# Minibinder variants against a putative PIN family toxin

The target is a bacterial putative toxin-antitoxin system toxin component of the PIN family.

Target sequence: MRAVIDTNVLISGMINPDGTPGRIVDMLRTGSLTAVIDDRIFTEYARVLRRPYFAQYFHPVEREQLVDYLRHNTECIIATSRCTGLPDPLDAPFLESALTSEVPLITGNLKHFPRSAAAGCRILTPKEFLESLDTSRS

Starting binder: MSPVERHKEMAREALRNGSQSFALWAIATAIAQLPPREIRRLGPQVRRAKRRLRQGRLSLEDVEAIR

Computed backbone of the complex, before any changes:
């Protein structure tokens, strides 16, 4: 399976393994889910991991190991779709990459991707995504 | 060094640095390299390590239990 994953879901899952973000990250580790990114998304992942706030969770060597992991364990694409009207235009790379790749966008914050601006992208919380897998296995 | 042992060493180093969250990430990544039956066999050890992380008590003993 393939999906675009917002930064907060990814980092939350790396820090706390017990929540639904943690279960998403477990799927990434096993290869049952592949994170789709573009260069802007990778830059954002790396930038956020390098914020001083996250030094409380990751020693500098460890965060660079995480950045290297993300570089080598994601599907990097070139986004060709464009979107407008998002509450935060910095979220555009996630939606544009998901539209380009025809995959869901997994986010903890649905209000950042209102249906009026989502251009038909399937937008799911980590919980909704995981529940969709259980339903399909009936 | 096998991928499992490599990630266990990363977990040990993380615990020496006080980085319990990264230590659990490394343990979980090590287990993901194993055959499915071994992943299932180690389920209790992973669940215990997750509880110990929540308590702030993740330790080398928890790393060495992954075997």
């Amino acid at each position: 399976m393939r999906a675009v994953i917002d930064t907060n879901v990814l980092i939350s899952g790396m820090i706390n393994p017990d929540g639904t973000p943690g279960r998403i990250v477990d799927m990434l580790r096993t290869g049952s889910l592949t994170a789709v990114i573009d260069d802007r998304i990778f830059t954002e992942y790396a930038r956020v991991l390098r914020r001083p706030y996250f030094a409380q969770y990751f020693h500098p060597v460890e965060r660079e190991q995480l950045v290297d992991y993300l570089r080598h364990n994601t599907e990097c694409i070139i986004a060709t779709s464009r979107c407008t009207g998002l509450p935060d235009p910095l979220d555009a790379p996630f939606l544009e990459s998901a539209l380009t790749s025809e995959v869901p966008l997994i986010t903890g914050n649905l209000k950042h991707f209102p249906r009026s601006a989502a251009a038909g992208c399937r937008i799911l919380t980590p919980k909704e995504f995981l529940e969709s897998l259980d339903t399909s296995r009936s | 060094m096998s991928p499992v042992e490599r990630h266990k060493e990363m977990a040990r180093e993380a615990l020496r640095n006080g980085s319990q969250s990264f230590a659990l990430w490394a343990i979980a990544t090590a287990i993901a390299q194993l055959p499915p039956r071994e992943i299932r066999r180690l389920g209790p050890q992973v669940r215990r390590a997750k509880r110990r992380l929540r308590q702030g008590r993740l330790s080398l003993e928890d790393v060495e239990a992954i075997r």

All structures and binding outcomes here are computed, and none is measured.

## Round 1: S21D/L24R/K50R/R54K

Binder Ser21 grazes target Met14, Ile15 and Tyr57. Binder Leu24 and Lys50 rest on target Pro17, while Lys50 and Arg54 form salt bridges to target Asp26 and Asp18, respectively.

Predicted affinity with S21D/L24R/K50R/R54K declines from that of the starting design. No reliable pose emerges. Placing new charges beside nonpolar target residues may be costly, but no single change can be blamed.

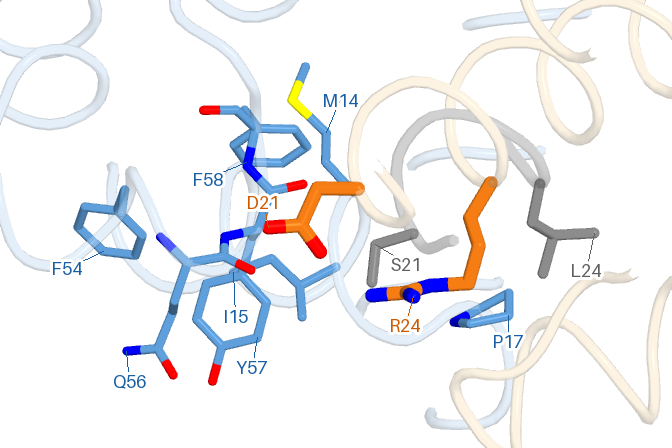
S21D/L24R on the earlier design's pose, with old side chains gray, new ones orange and target residues, including Ile15, Pro17 and Tyr57, blue. Each close-up shows one of several predicted models, with close polar atoms joined by dashes; some don't hold up in repeat predictions, and the text doesn't count them.

## Round 2: W25Y/A32V

On binder helix 2, Trp25 lies against target Leu66 and Tyr69, and Ala32 against target Arg29 and Thr30.

According to the structural model, W25Y/A32V decreases binding. The variant's placement is uncertain. The smaller ring may cover less nonpolar surface, or branched valine may crowd the target.

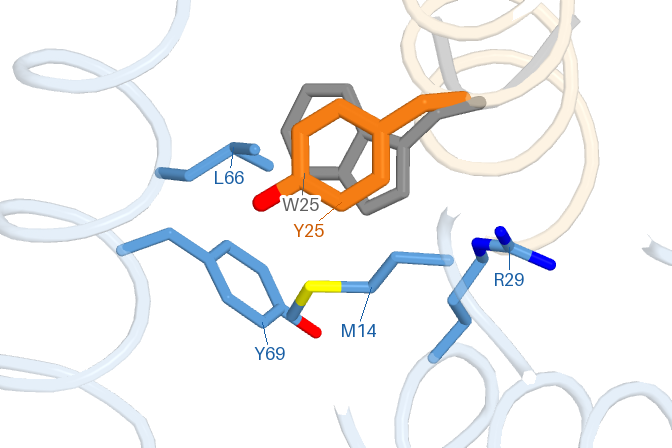
W25Y laid onto the earlier pose, near target Leu66 and Tyr69.

## Round 3: F22N

Phe22, on binder helix 2, sits among target Phe58, Glu62, Gln65 and Leu66.

Modelled binding under F22N is impaired, and no dependable pose results. Small, polar asparagine probably cannot replace the ring's packing against the target's phenylalanine and leucine.

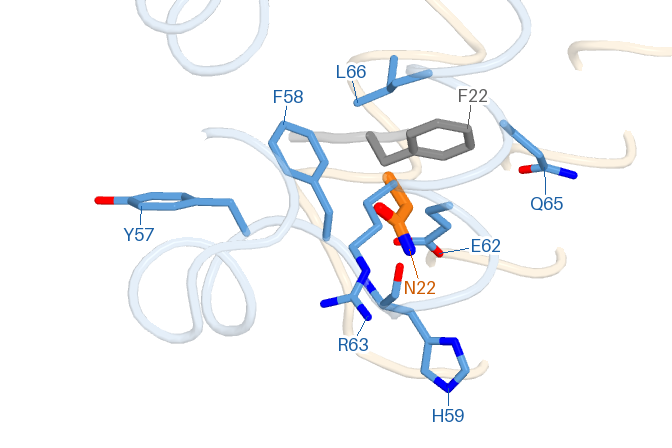
F22N on the earlier pose, beside target Phe58, Glu62, Gln65 and Leu66.

## Round 4: F22D

Aspartate now replaces the same binder ring, which touches target Glu62 as well as nonpolar side chains.

For F22D, computed binding deteriorates versus the running best, again without a clear pose. Lost packing is the likely common cause, perhaps compounded here by repulsion from target Glu62.

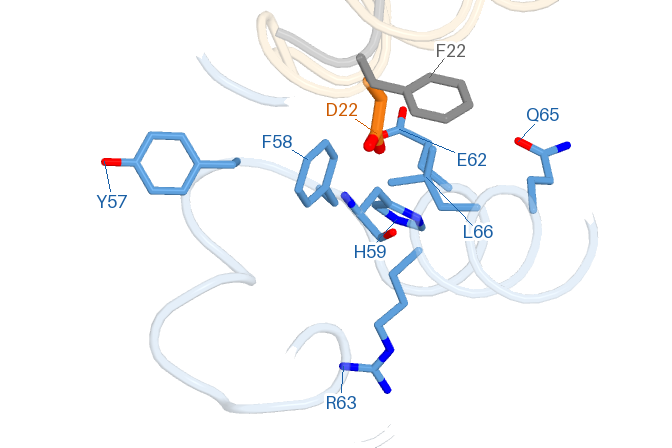
F22D on the earlier pose, near target Phe58, Glu62 and Leu66.

## Round 5: L24P

Binder Leu24 meets target Pro17 from within helix 2.

With L24P introduced, predicted affinity falls, so the starting design remains the running best. The complex is poorly defined. Proline lacks a backbone amide hydrogen and may distort the helix that also carries binder Phe22 and Trp25.

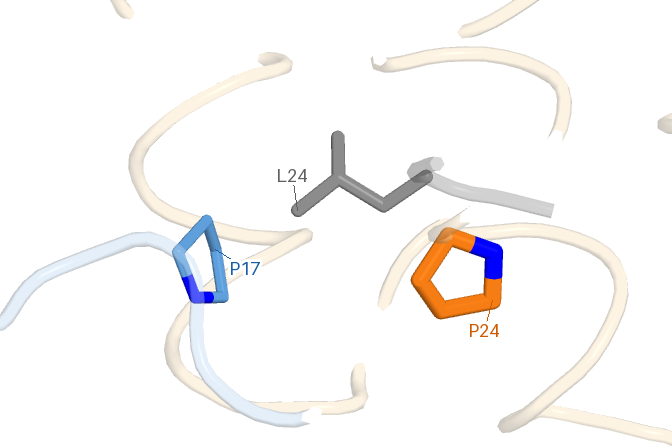
L24P laid onto the earlier pose, next to target Pro17.

## Round 6: V46K

Val46, on binder helix 3, has no consistent contact with the target.

Predicted affinity with V46K improves over the running best, and the change is carried forward. Lys46 forms a salt bridge with target Asp26, which apparently outweighs the nearby positive charge of target Arg29. Elsewhere, binder Asn17 gains a backbone hydrogen bond to target His59 and loses its hydrogen bond to target Glu62.

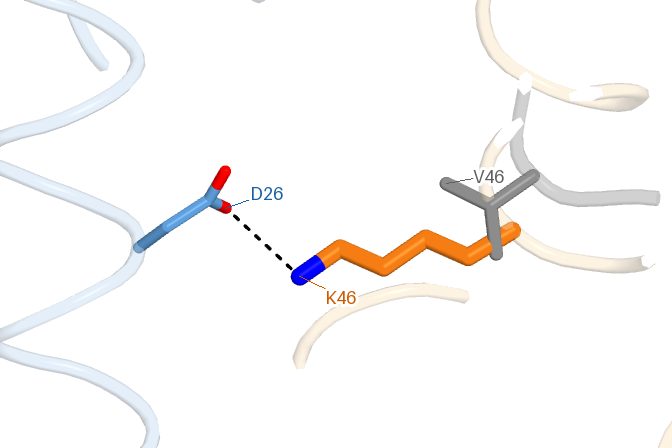
V46K with target Asp26.

## Round 7: A14L/L24F

Ala14, on binder helix 1, only brushes target Glu62, while binder Leu24 rests on target Pro17.

According to the model, A14L/L24F greatly decreases binding. No trustworthy pose is available to explain this. Leucine may be too bulky beside the glutamate, though its effect is not isolated.

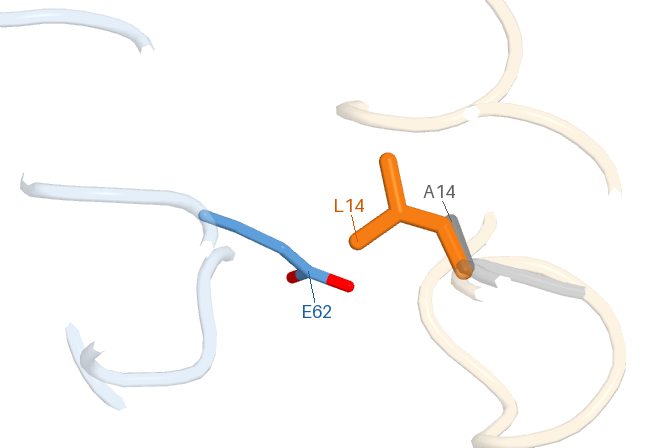
A14L on the earlier pose, beside target Glu62.

## Round 8: M10L/A14I/F22D/A32L

Binder Met10 lies against target Gln65, and Ala14 skims target Glu62. Binder Phe22 fills the site around target Phe58 and Leu66, and Ala32 meets target Arg29 and Thr30.

Computed binding under M10L/A14I/F22D/A32L is severely impaired, with no settled pose. F22D is already unfavorable alone and probably contributes, while the effects of the others are unknown.

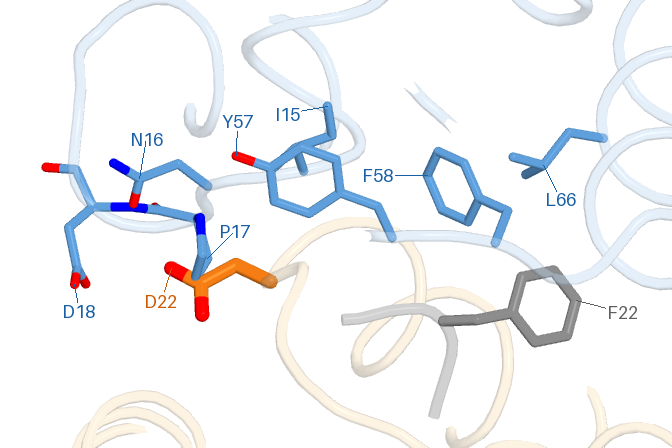
F22D laid onto the earlier pose, with target Tyr57, Phe58 and Leu66.

## Round 9: A28D/T29M

On binder helix 2, Ala28 presses against target Arg29, and Thr29 lightly touches target Arg29 and Tyr69.

For A28D/T29M, modelled binding deteriorates sharply. Aspartate might seem a natural partner for the arginine, but no reliable pose supports that pairing. There may be too little room for larger side chains here.

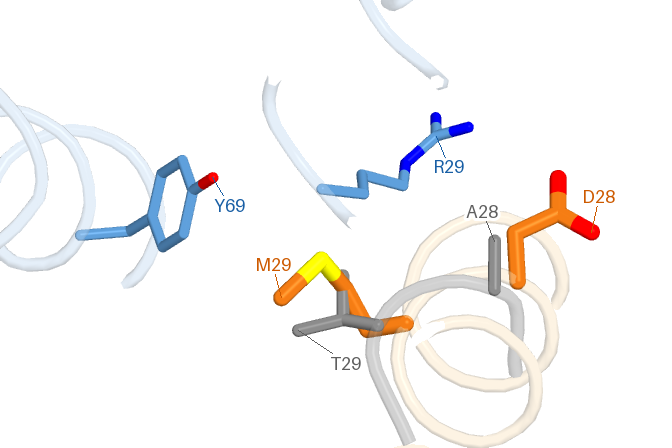
A28D/T29M with target Arg29 and Tyr69.

## Round 10: S21V/I39R

Binder Ser21 makes only glancing contact with target Ile15 and Tyr57. Ile39, on binder helix 3, has no stable target partner.

With S21V/I39R introduced, predicted affinity rises, and both changes join Lys46 in the running best. Val21 nestles against target Ile15, Tyr57 and Phe58, while Arg39 reaches target Thr30. Better coverage of the nonpolar patch is a plausible reason, but either change could supply the gain.

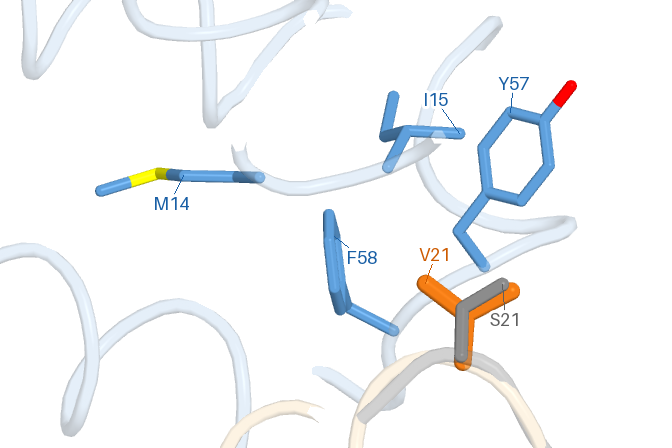
S21V with target Met14, Ile15, Tyr57 and Phe58.

## Round 11: V21L/R54Q

Binder Val21 occupies the patch formed by target Ile15, Tyr57 and Phe58, and binder Arg54 pairs with target Asp18.

Predicted affinity with V21L/R54Q declines steeply from the running best. The binder cannot be placed with confidence. Neutral glutamine cannot keep the salt bridge, and leucine's shape may suit the patch less well.

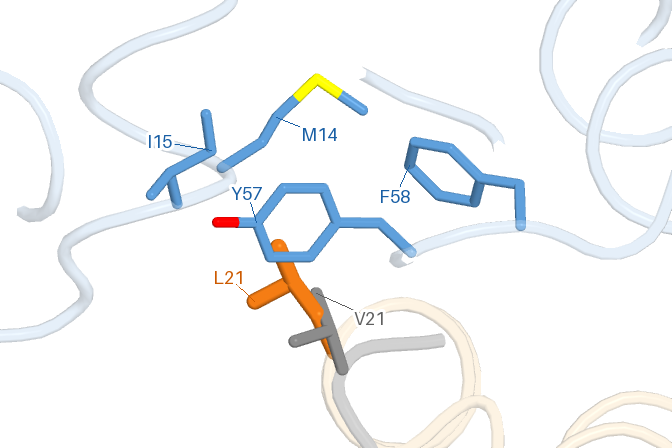
V21L with target Ile15, Tyr57 and Phe58.

## Round 12: K50T

Lys50, on binder helix 3, lies along target Pro17 and forms a salt bridge with target Asp26.

According to the model, K50T strongly decreases binding. Thr50 still touches target Pro17, but the salt bridge disappears, and binder Leu53 loses its own contact with that proline. Threonine is probably too short to reach an acidic partner on the target.

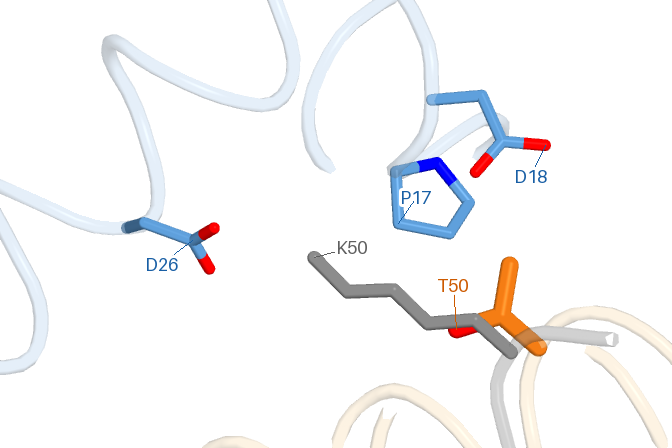
K50T with target Pro17, Asp18 and Asp26.

## Round 13: A32E

Binder Ala32 sits against Arg29 and Thr30 on a target helix.

Expected binding under A32E is badly impaired, and no credible pose emerges despite the opposite charge nearby. Space may matter more than charge here, which would also fit the valine and leucine variants, although those include other changes.

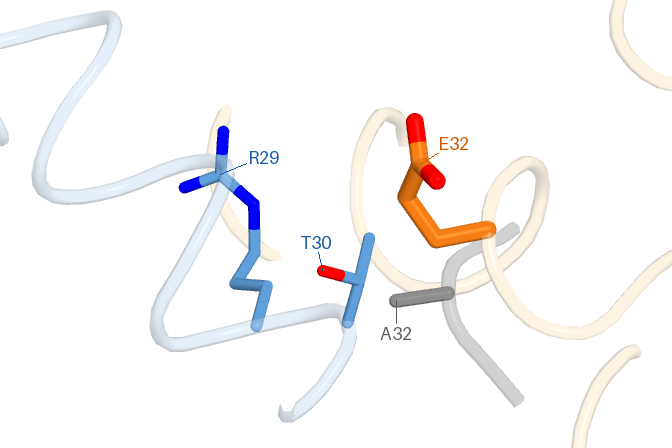
A32E with target Arg29 and Thr30.

## Round 14: L24Y/K50Y

Binder Leu24 and Lys50 both contact target Pro17, and the lysine also pairs with target Asp26.

For L24Y/K50Y, computed binding holds about steady, and neither change is kept. Both tyrosines rest on target Pro17. Tyr50 gives up the salt bridge but touches and hydrogen bonds to target Asp18, and binder Asn17 regains its bond to target Glu62. These contacts may provide the compensation that threonine lacks.

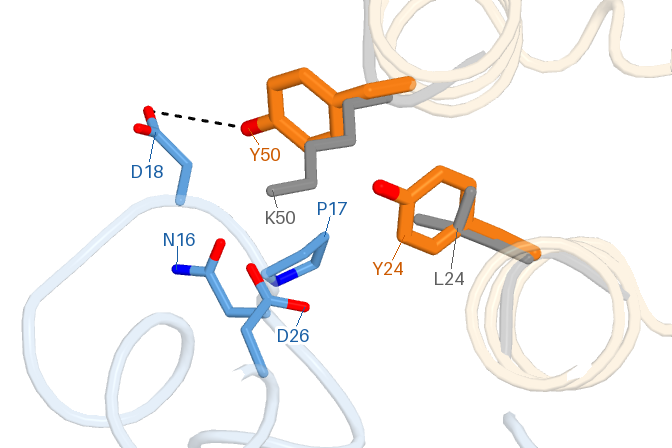
L24Y/K50Y with target Pro17, Asp18 and Asp26.

## Round 15: S19I/L24I/R39T/L53V

Ser19, in a binder loop, hydrogen bonds to target His59 and Glu62. Binder Leu24 and Leu53 meet target Pro17, and Arg39 meets target Thr30.

With S19I/L24I/R39T/L53V introduced, predicted affinity falls sharply, and the pose is unresolved. Isoleucine lacks serine's hydroxyl, and the shorter residues at 39 and 53 may fall short of the target, but these effects cannot be separated.

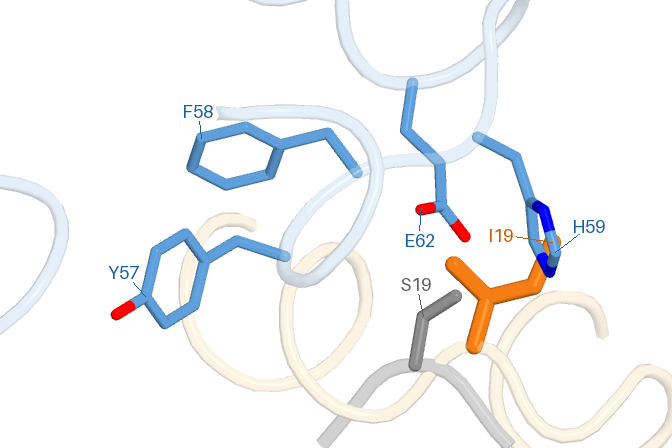
S19I on the earlier pose, near target His59 and Glu62.

## Round 16: N17R/V21K/L24F/K50R

Binder Asn17 touches target His59 and makes a backbone hydrogen bond to it. Binder Val21 covers target Ile15, Tyr57 and Phe58. Binder Leu24 and Lys50 share target Pro17, with Lys50 also bridging to target Asp26.

Predicted affinity with N17R/V21K/L24F/K50R improves greatly, and this variant becomes the running best.

Arg17 lies against target His59 and forms a salt bridge with target Glu62. Lys21 keeps contact with target Ile15 and Tyr57 and adds a hydrogen bond to the Ile15 backbone, a plausible fit for a long hydrocarbon stem with a polar tip. Phe24 covers target Pro17, and Arg50 switches to a salt bridge with target Asp18. Added polar pairing probably helps, though no change earns individual credit. L24F and K50R also appear in earlier, poorer variants, so those losses may stem from their companions.

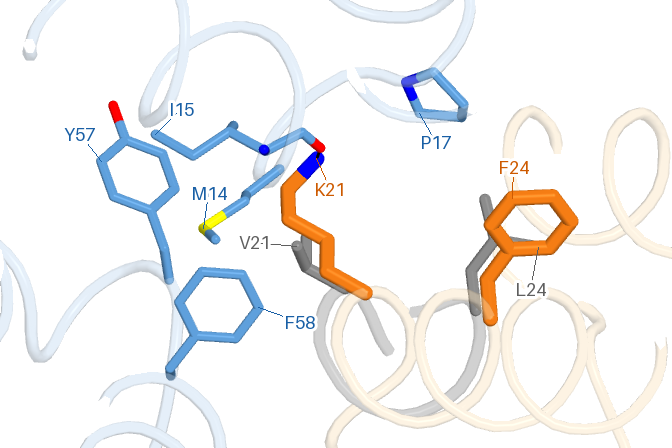
V21K/L24F with target Ile15, Pro17 and Tyr57.

## Round 17: M10S/K21G

Binder Met10 rests on target Gln65, while Lys21 engages target Ile15 and Tyr57.

According to the model, M10S/K21G decreases binding. Ser10 scarcely reaches the glutamine, and Gly21 holds no lasting contact. The lost packing and hydrogen bond likely matter, and glycine may also loosen binder helix 2.

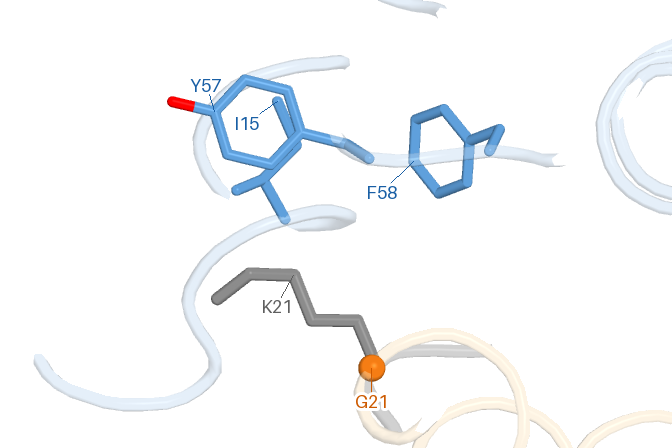
K21G with target Ile15, Tyr57 and Phe58.

## Round 18: W25Y

Binder Trp25 spans target Leu66 and Tyr69, and this time it is changed alone.

Modelled binding under W25Y is heavily impaired. Tyr25 retains target Leu66 but loses Tyr69, suggesting that the broader indole ring is needed to cover both.

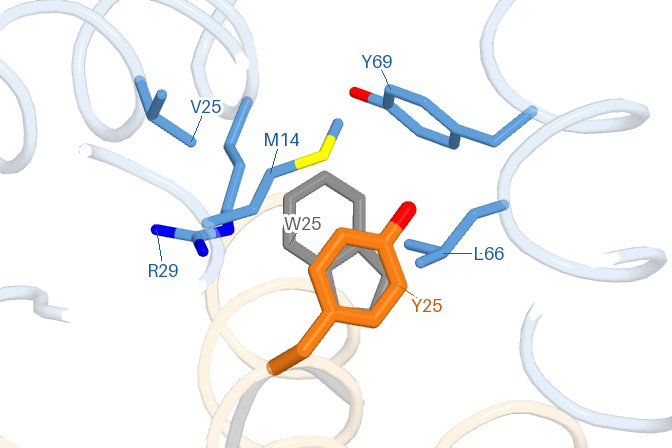
W25Y with target Met14, Leu66 and Tyr69.

## Round 19: F22V/W25I/A32Q/R39N

Binder Phe22 and Trp25 cover the target surface around Phe58, Leu66 and Tyr69. Binder Ala32 touches target Arg29 and shares target Thr30 with Arg39.

For F22V/W25I/A32Q/R39N, computed binding deteriorates drastically, leaving no convincing pose. Removing both aromatic rings is a likely cause, given the single changes at those positions, and Gln32 may add crowding.

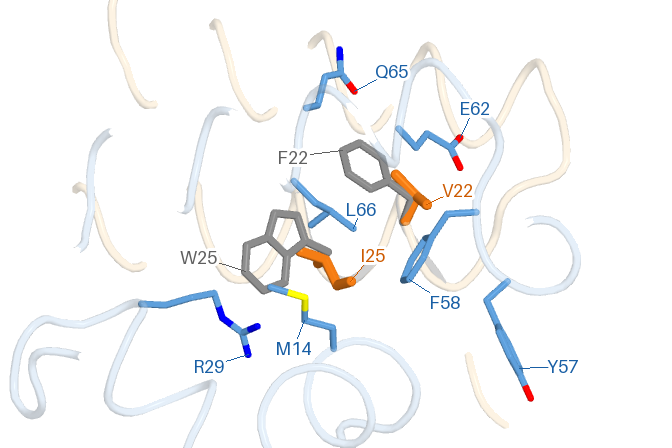
F22V/W25I on the earlier pose, near target Phe58, Gln65 and Leu66.

## The overall best and what the target favors

The best design comes from round 16 and carries N17R/S21K/L24F/I39R/V46K/K50R relative to the start. It is predicted to bind far better, with a confidently modelled interface.

Final binder: MSPVERHKEMAREALRRGSQKFAFWAIATAIAQLPPRERRRLGPQKRRARRRLRQGRLSLEDVEAIR

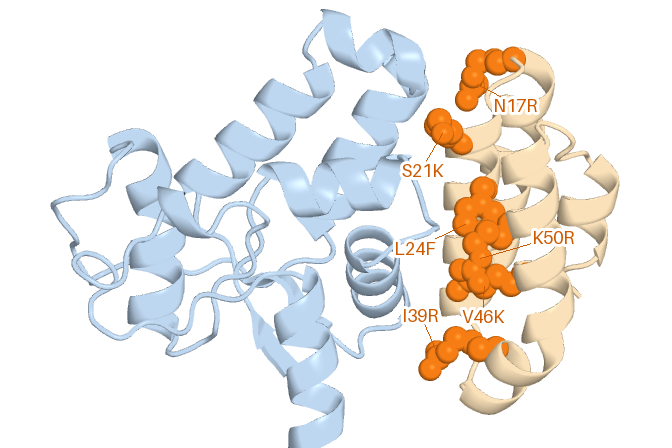
The whole final complex, with the target pale blue, the binder pale orange and side chains that differ from the start as orange spheres.

The predictions favor an aromatic center on binder helix 2, with Phe22 against target Phe58 and Leu66, and Trp25 across target Leu66 and Tyr69. Target Pro17 is covered by binder Leu53 and by leucine or an aromatic ring at 24. Binder position 21 does best in variants with valine or lysine reaching target Ile15 and Tyr57. Alanine suits binder positions 28 and 32, opposite target Arg29.

Around this center, the predictions favor long basic side chains facing the target's acids: binder Arg17 for Glu62, Lys46 for Asp26, and Arg50 and Arg54 for Asp18. Of the retained changes, only V46K is tested alone. Binder Met10, Ser19 and Arg39 add contacts to target Gln65, Glu62 and Thr30, respectively.

The predictions disfavor smaller residues at binder positions 22 and 25, proline at 24 and a short side chain such as threonine at 50. They also disfavor enlarging Ala32, even with an acid that might seem to complement target Arg29.